Biochemist: We have a nanobody designed against D,D-heptose 1,7-bisphosphate phosphatase from Verrucomicrobiota.

Target sequence: MTKRAVFFDRDDTLIDNVPYLGDPEKVVLAEGARESLARLKAAGFLLFLVSNQSGVGRGWIRPDEVSAVNQAIVNRLGAPFFSKIYLSFAAPDDDPWGDRKPSPLLLWRASHEFGVALDRSFFVGDRIADVLCGRNAGCRTILLAAKEPKKEALRARRWAQSLADHIAPSLRAATDWILERVNRA

Starting design: EVQLVESGGGLVQPGGSLRLSCAASGFTADNIYRIGWVRRAPGKGEELVARLNPKTGDTSYADSVKGRFTISADISKNTAYLQMNSLRVEDTAVYYCARANASDYGYGSYLAYWGQGTLVTVSS

Folding the sequences together gives this model.
Amino acid sequence: MTKRAVFFDRDDTLIDNVPYLGDPEKVVLAEGARESLARLKAAGFLLFLVSNQSGVGRGWIRPDEVSAVNQAIVNRLGAPFFSKIYLSFAAPDDDPWGDRKPSPLLLWRASHEFGVALDRSFFVGDRIADVLCGRNAGCRTILLAAKEPKKEALRARRWAQSLADHIAPSLRAATDWILERVNRA
Amino acid sequence: EVQLVESGGGLVQPGGSLRLSCAASGFTADNIYRIGWVRRAPGKGEELVARLNPKTGDTSYADSVKGRFTISADISKNTAYLQMNSLRVEDTAVYYCARANASDYGYGSYLAYWGQGTLVTVSS
Repeated sequence: MTKRAVFFDRDDTLIDNVPYLGDPEKVVLAEGARESLARLKAAGFLLFLVSNQSGVGRGWIRPDEVSAVNQAIVNRLGAPFFSKIYLSFAAPDDDPWGDRKPSPLLLWRASHEFGVALDRSFFVGDRIADVLCGRNAGCRTILLAAKEPKKEALRARRWAQSLADHIAPSLRAATDWILERVNRA
Repeated sequence: EVQLVESGGGLVQPGGSLRLSCAASGFTADNIYRIGWVRRAPGKGEELVARLNPKTGDTSYADSVKGRFTISADISKNTAYLQMNSLRVEDTAVYYCARANASDYGYGSYLAYWGQGTLVTVSS
């Protein structure tokens, strides 16, 4: 049987956003994150974190600081939920065909490495780059709209809303929607 | 509705030629940033094969295809092309077109769309 997955963005999806986060002590899990990951894993999904960490490409944070933050996330979750954490360090102005979202390349790597059927998988994130990444890879997409966007991001939010397969106000709602679509025959 | 649809793939013998097309719909032509082709071969990772800046005409190619492949675009038809000549067995892959539009949505200079891919098989 081909495996199914849920791919998650990191910032404003699984943790509170801290711009260019490099300090593991500042990690705060999003409400319902542990419970949602546990429910999805119990339903047989492989779980992945897929994050753009452009602060590294810009020279503002080091790769080891990103690793420390990601380890803190794993520790606070209290269980090894993720099959793998995929990161892009590319700056926003870098080549659009590299591994930075919305490029599907990191999802293609997960499909190859873990035998994931992308057309039976989901991408959960709060930004247009997440929705496009999932769409480009052939996943169903869920826009997590837990926070109001900044004024300058309103157009991008409307665009993401028009493209996503579902809009959820919380991780629990996103998880409910995913689990409702699983055929339990 | 923004879509990219690749076509022109198929079975071809070594030394042969194919022309891939990428038809775009739902885009405005006035904000195209970059057009590219990426391939995925079984057991290999992904490779950026060719890219084009349609405003300047600048192109670049992977070393593996230089001199054999040519990227082009007809902006008035919203279509990009990849002419593949002197095909080799190692060119066997699913070929994806990608189109990046210039955008100031707070995520940098572009957001890219990808097609569903077209299979090219080079075999005797």

How does it sit?

Structural biologist: It uses its CDR3 loop and much of one framework face. Binder Arg34, Leu48, Arg51 and Ala98 surround Trp97 in a target loop, while binder Arg40, Glu46, Tyr96 and Trp114 meet Trp108 on a target helix. CDR3 also reaches target Ile128, Leu132 and Trp159. All structures and effects here are computed, and none is confirmed by experiment.

Biochemist: With that as the parent, what does R34N do?

Structural biologist: Predicted binding is about the same. This CDR1 residue rests against target Trp97 as either arginine or asparagine, so its positive charge seems dispensable. The parent stays.

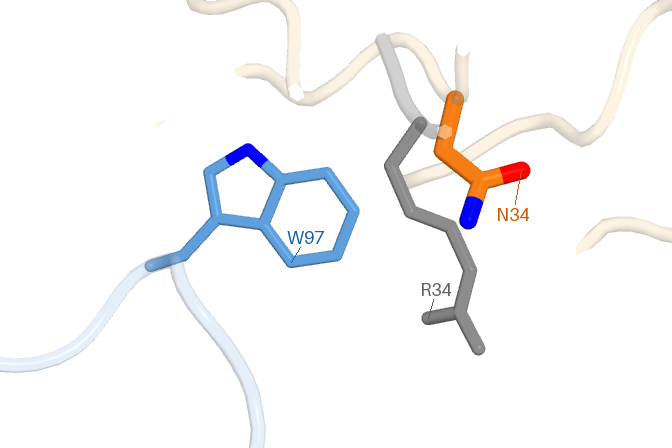
R34N beside target Trp97, with the old side chain gray, the new one orange and the target blue. Here and below, any dashes link polar atoms that lie close in one sampled model; the text follows the consensus of the predictions, so the two can differ.

Biochemist: And R34P?

Structural biologist: Again, predicted affinity hardly moves. Proline also touches target Trp97, and nearby CDR3 contacts rearrange without a net benefit. Binder Arg34 is retained.

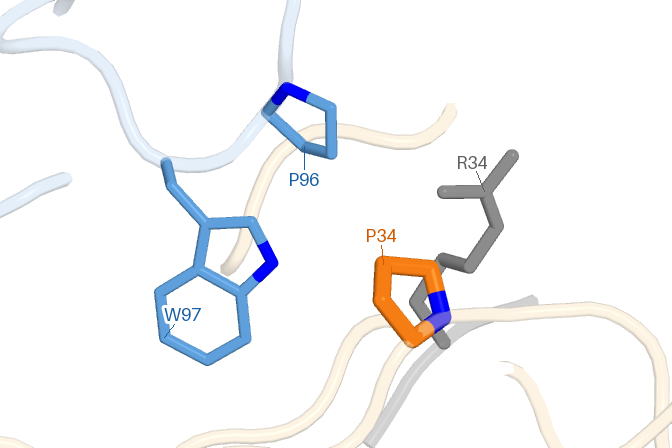
R34P with target Pro96 and Trp97.

Biochemist: What about A100Y in CDR3?

Structural biologist: That is a large predicted loss, so it is dropped. Binder Ala100 lies against target Pro96, and with tyrosine the model cannot place the binder reliably. There is probably too little room for a ring.

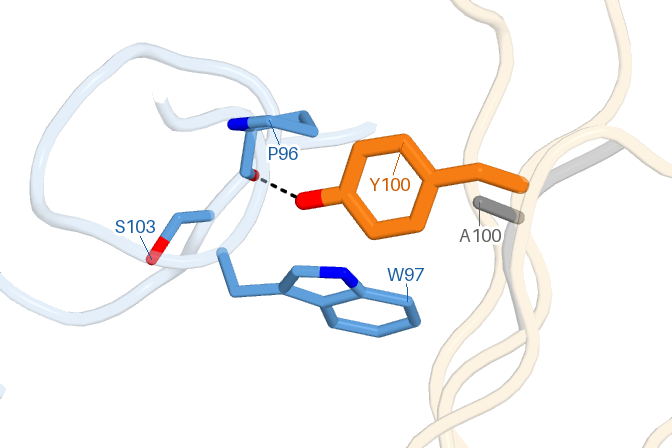
A100Y with target Pro96, Trp97 and Ser103.

Biochemist: Further along CDR3, how does A102K/S103Y fare?

Structural biologist: Predicted binding is stronger, and this becomes the parent. Neither original residue contacts the target consistently, nor does the new Lys102, but Tyr103 lies against target Trp159 as binder Tyr105 leaves it. That aromatic pairing may help, though this step cannot separate the two mutations.

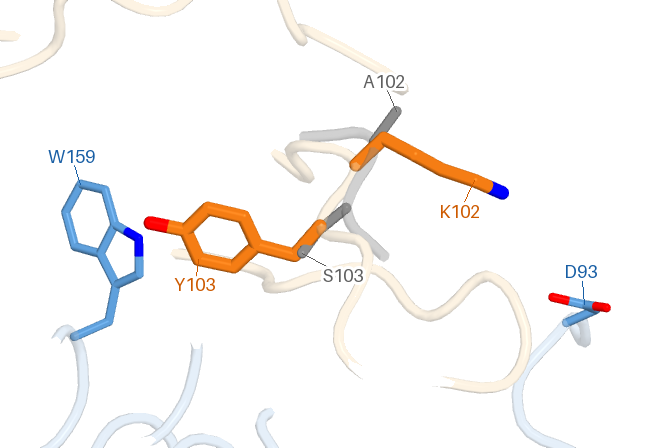
A102K/S103Y with target Asp93 and Trp159.

Biochemist: What happens with R51L/Y107R?

Structural biologist: Predicted affinity is lower, and the parent stands. In the parent, CDR2 Arg51 forms a salt bridge with target Asp95, and CDR3 Tyr107 touches target Pro92. The variant has no dependable modelled placement, so either mutation could be responsible.

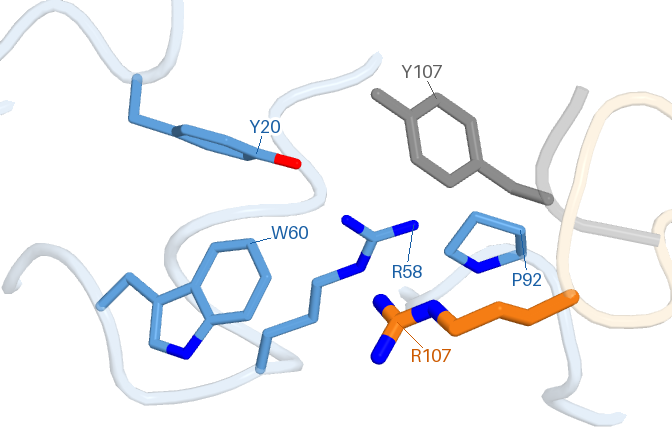
Y107R with target Tyr20, Arg58, Trp60 and Pro92.

Biochemist: And L111T, toward the end of CDR3?

Structural biologist: It is computed to be roughly neutral and is not kept. Binder Leu111 covers target Ile128 and Leu132, whereas threonine makes no lasting contact. A new hydrogen bond from binder Ser109 to the backbone of target Pro92 may compensate.

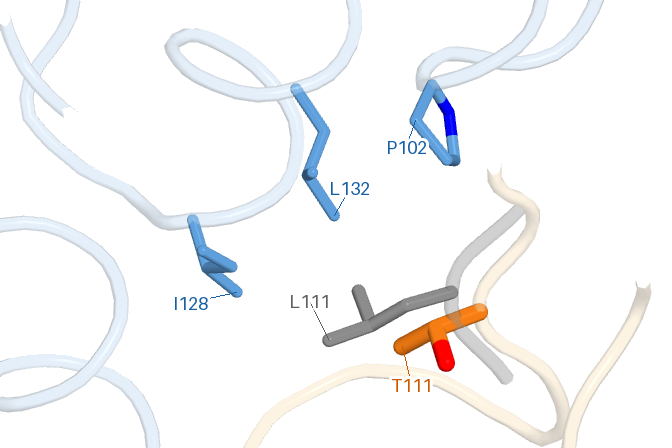
L111T with target Pro102, Ile128 and Leu132.

Biochemist: How about L111E/Y113F?

Structural biologist: That design is far less likely to bind, by the model, and is set aside. Both original CDR3 residues touch target Leu132. The variant's position is uncertain, but a carboxylate beside this hydrophobic patch is plausibly costly. Losing the tyrosine hydroxyl could also contribute.

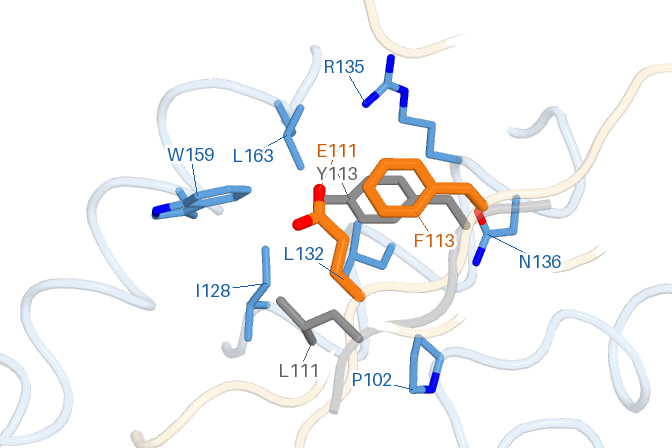
L111E/Y113F with target residues including Ile128, Leu132, Asn136 and Trp159.

Biochemist: What does Y103I/L111I give?

Structural biologist: A predicted loss, so the parent holds. Binder Ile111 keeps leucine's contacts with target Ile128 and Leu132 and adds Trp159. Binder Ile103, however, loses the tyrosine's contact with Trp159 and finds no regular partner.

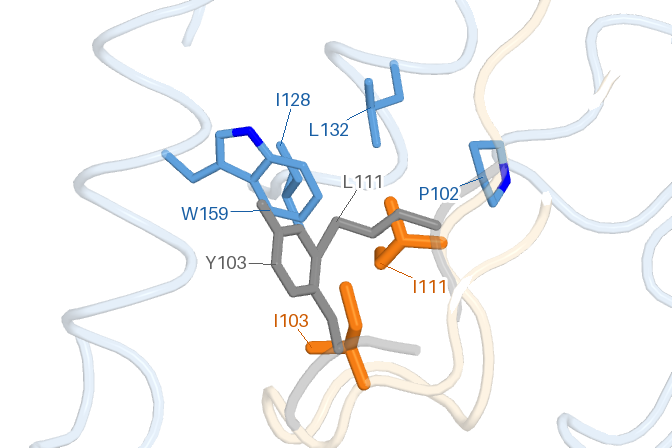
Y103I/L111I with target Pro102, Ile128, Leu132 and Trp159.

Biochemist: And Y107S/A112V, both in CDR3?

Structural biologist: Predicted binding is much weaker, and neither is kept. In the parent, Tyr107 meets target Pro92, and the Ala112 backbone hydrogen-bonds to target Asn136. No trustworthy arrangement emerges for the variant, leaving the cause open.

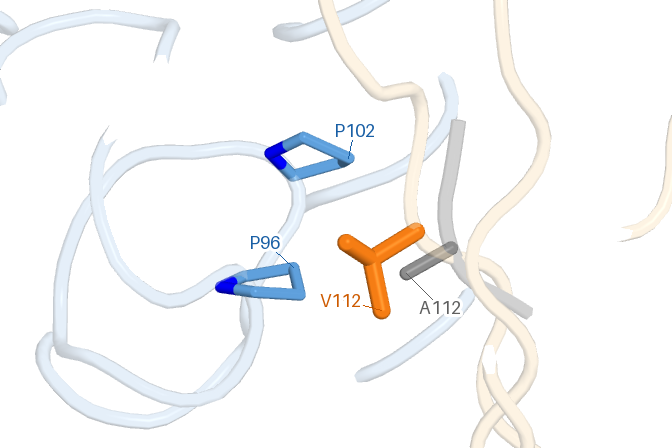
A112V with target Pro96 and Pro102.

Biochemist: What does L111I do alone?

Structural biologist: Predicted affinity is essentially unchanged, so leucine stays. The side chain trades target Ile128 and Leu132 for Pro96 and Trp97. This suggests that Y103I drives the loss in Y103I/L111I, although binder Tyr103 leaves target Trp159 here too, so that contact alone is no explanation.

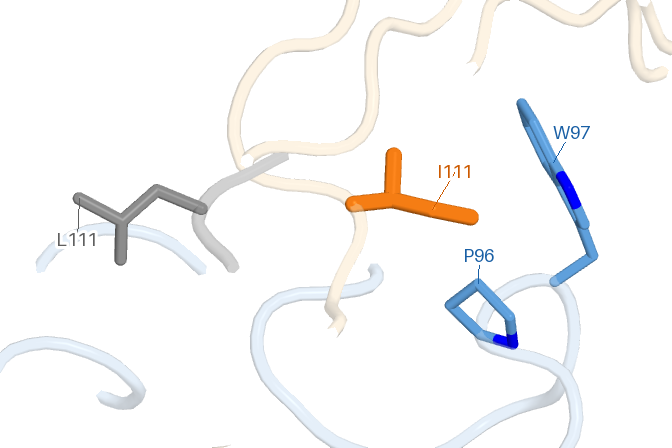
L111I with target Pro96 and Trp97, the old binder overlaid on the new pose.

Biochemist: How does R51H/Y107D compare?

Structural biologist: It is computed to be favorable and becomes the parent. Binder His51 gives up the salt bridge to target Asp95 and settles against Trp97. Binder Asp107 only grazes target Arg58, Pro92 and Arg127, where tyrosine rests on Pro92. Binder Tyr113 also gains a hydrogen bond to target Trp159. Ring packing or an acid near two arginines could help, but neither mutation is isolated.

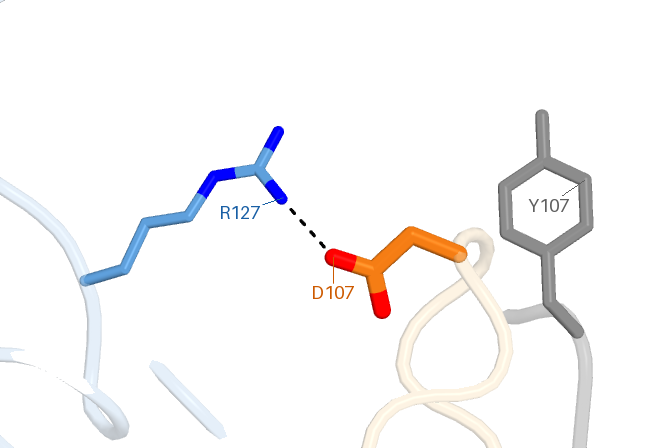
Y107D with target Arg127, the old binder overlaid on the new pose.

Biochemist: What about Y33D/A112V?

Structural biologist: Predicted binding is weaker, so the pair is dropped. CDR1 Tyr33 brushes target Pro96, and aspartate loses that touch. Binder Val112 keeps the backbone bond to target Asn136 and adds contact with Pro102, but binder Glu46 loses its salt bridge to target Arg109, and binder Tyr113 leaves target Trp159. Both pairs containing valine fare poorly, which suggests crowding without proving it.

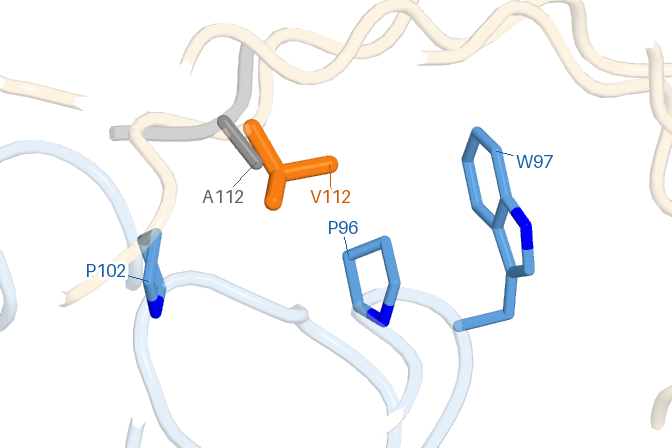
A112V with target Pro96, Trp97 and Pro102.

Biochemist: And R34L/G106N?

Structural biologist: It is computed to be strongly unfavorable, and the parent remains. Binder Arg34 lies on target Trp97, and CDR3 Gly106 skims target Glu152; the variant cannot be placed with confidence. Since position 34 tolerates asparagine and proline, I suspect the loop needs glycine's flexibility, though leucine may share the blame.

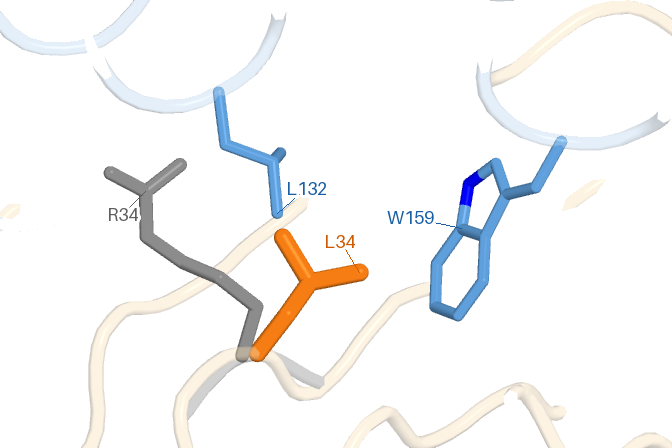
R34L with target Leu132 and Trp159, the old binder overlaid on the new pose.

Biochemist: What does I32S do in CDR1?

Structural biologist: It brings a predicted gain and is carried forward. Neither isoleucine nor serine holds a contact with the target, and binder Tyr110 merely stops touching target Asp93. The contacts do not explain this result.

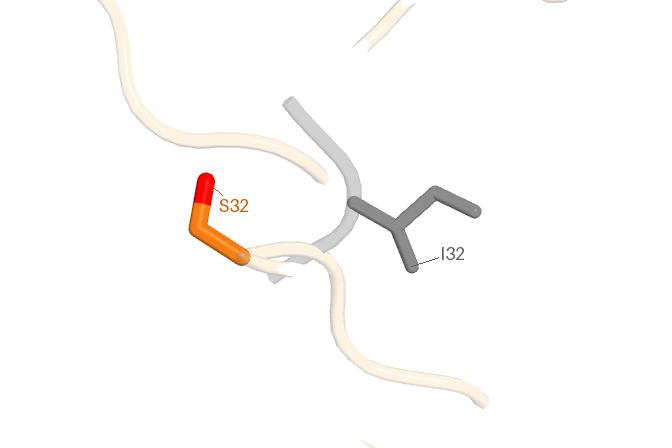
I32S, with no target residue near enough to draw.

Biochemist: How about Y110R in CDR3?

Structural biologist: Predicted affinity is lower, so tyrosine stays. Its ring lies on target Pro96, while arginine instead forms a salt bridge with target Asp93. Binder Tyr113 also loses its packing against target Trp159. The charge pair apparently cannot replace those nonpolar contacts.

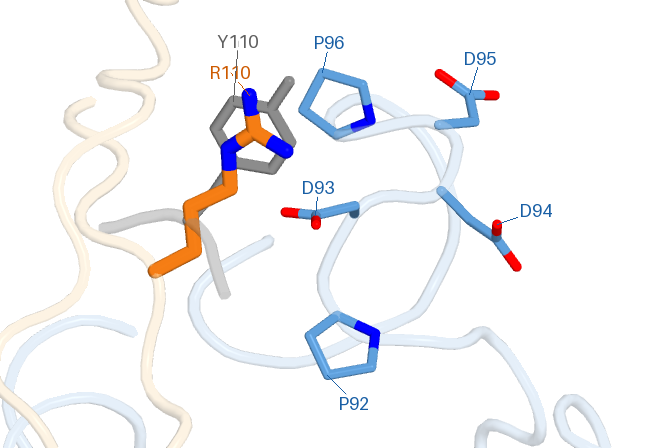
Y110R with target Pro92, Asp93, Asp94, Asp95 and Pro96.

Biochemist: And L111W?

Structural biologist: Predicted binding is far weaker, and it is not kept. Binder Leu111 touches target Ile128, Leu132 and Trp159; tryptophan loses Leu132. With threonine and isoleucine tolerated in an earlier parent, excess bulk seems a likelier cause than the missing contact.

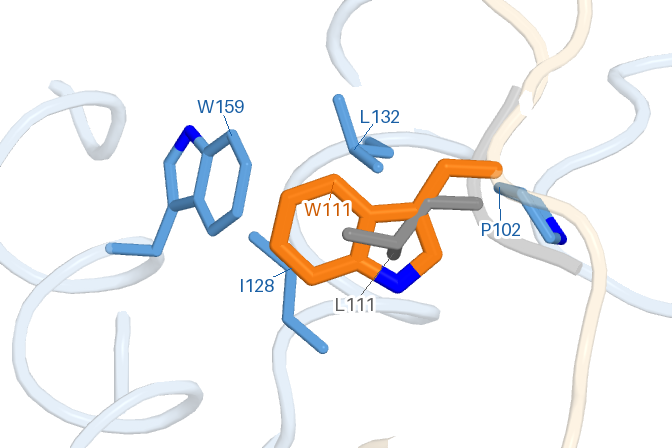
L111W with target Pro102, Ile128, Leu132 and Trp159.

Biochemist: Which design ranks highest overall?

Structural biologist: The one carrying I32S/R51H/A102K/S103Y/Y107D, whose predicted binding is far stronger than the start's, with a confidently modelled interface.

Its sequence: EVQLVESGGGLVQPGGSLRLSCAASGFTADNSYRIGWVRRAPGKGEELVAHLNPKTGDTSYADSVKGRFTISADISKNTAYLQMNSLRVEDTAVYYCARANKYDYGDGSYLAYWGQGTLVTVSS

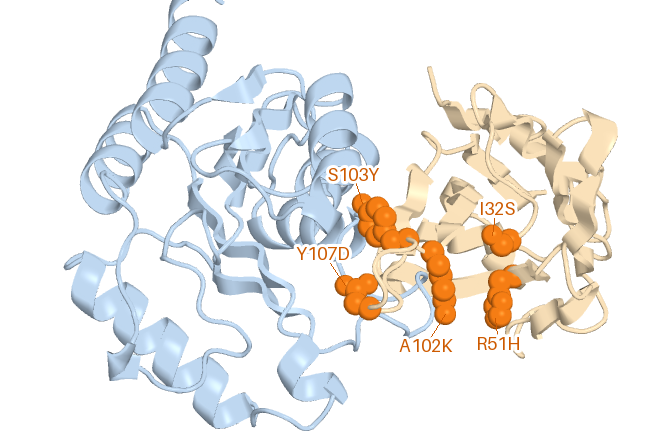
The final complex, with the target pale blue, the binder pale orange and side chains that differ from the start as orange spheres.

Biochemist: So what does this target want from a binder?

Structural biologist: The predictions favor covering three target tryptophans. Trp97 takes binder Arg34, Leu48, His51 and Ala98, with no charge needed at 34. Trp108 takes framework Arg40, Glu46, Tyr96 and Trp114, although no step varies those. Trp159 and its hydrophobic neighbors take the aromatic binder residues Tyr103 and Tyr113, plus a modest, uncharged side chain at 111. Polar links complete the fit: binder Glu46 and Asp104 pair with target Arg109 and Arg155, and the binder backbone at 112 and 114 bonds to target Asn136.

On the binder, the predictions also favor a small residue at 100 and tyrosine at 110, both against target Pro96, along with serine at 32 and His51 together with Asp107. They disfavor large rings at 100 or 111 and arginine at 110. Glutamate at 111, valine at 112 and replacing Gly106 also look risky, though that evidence comes only from paired mutations.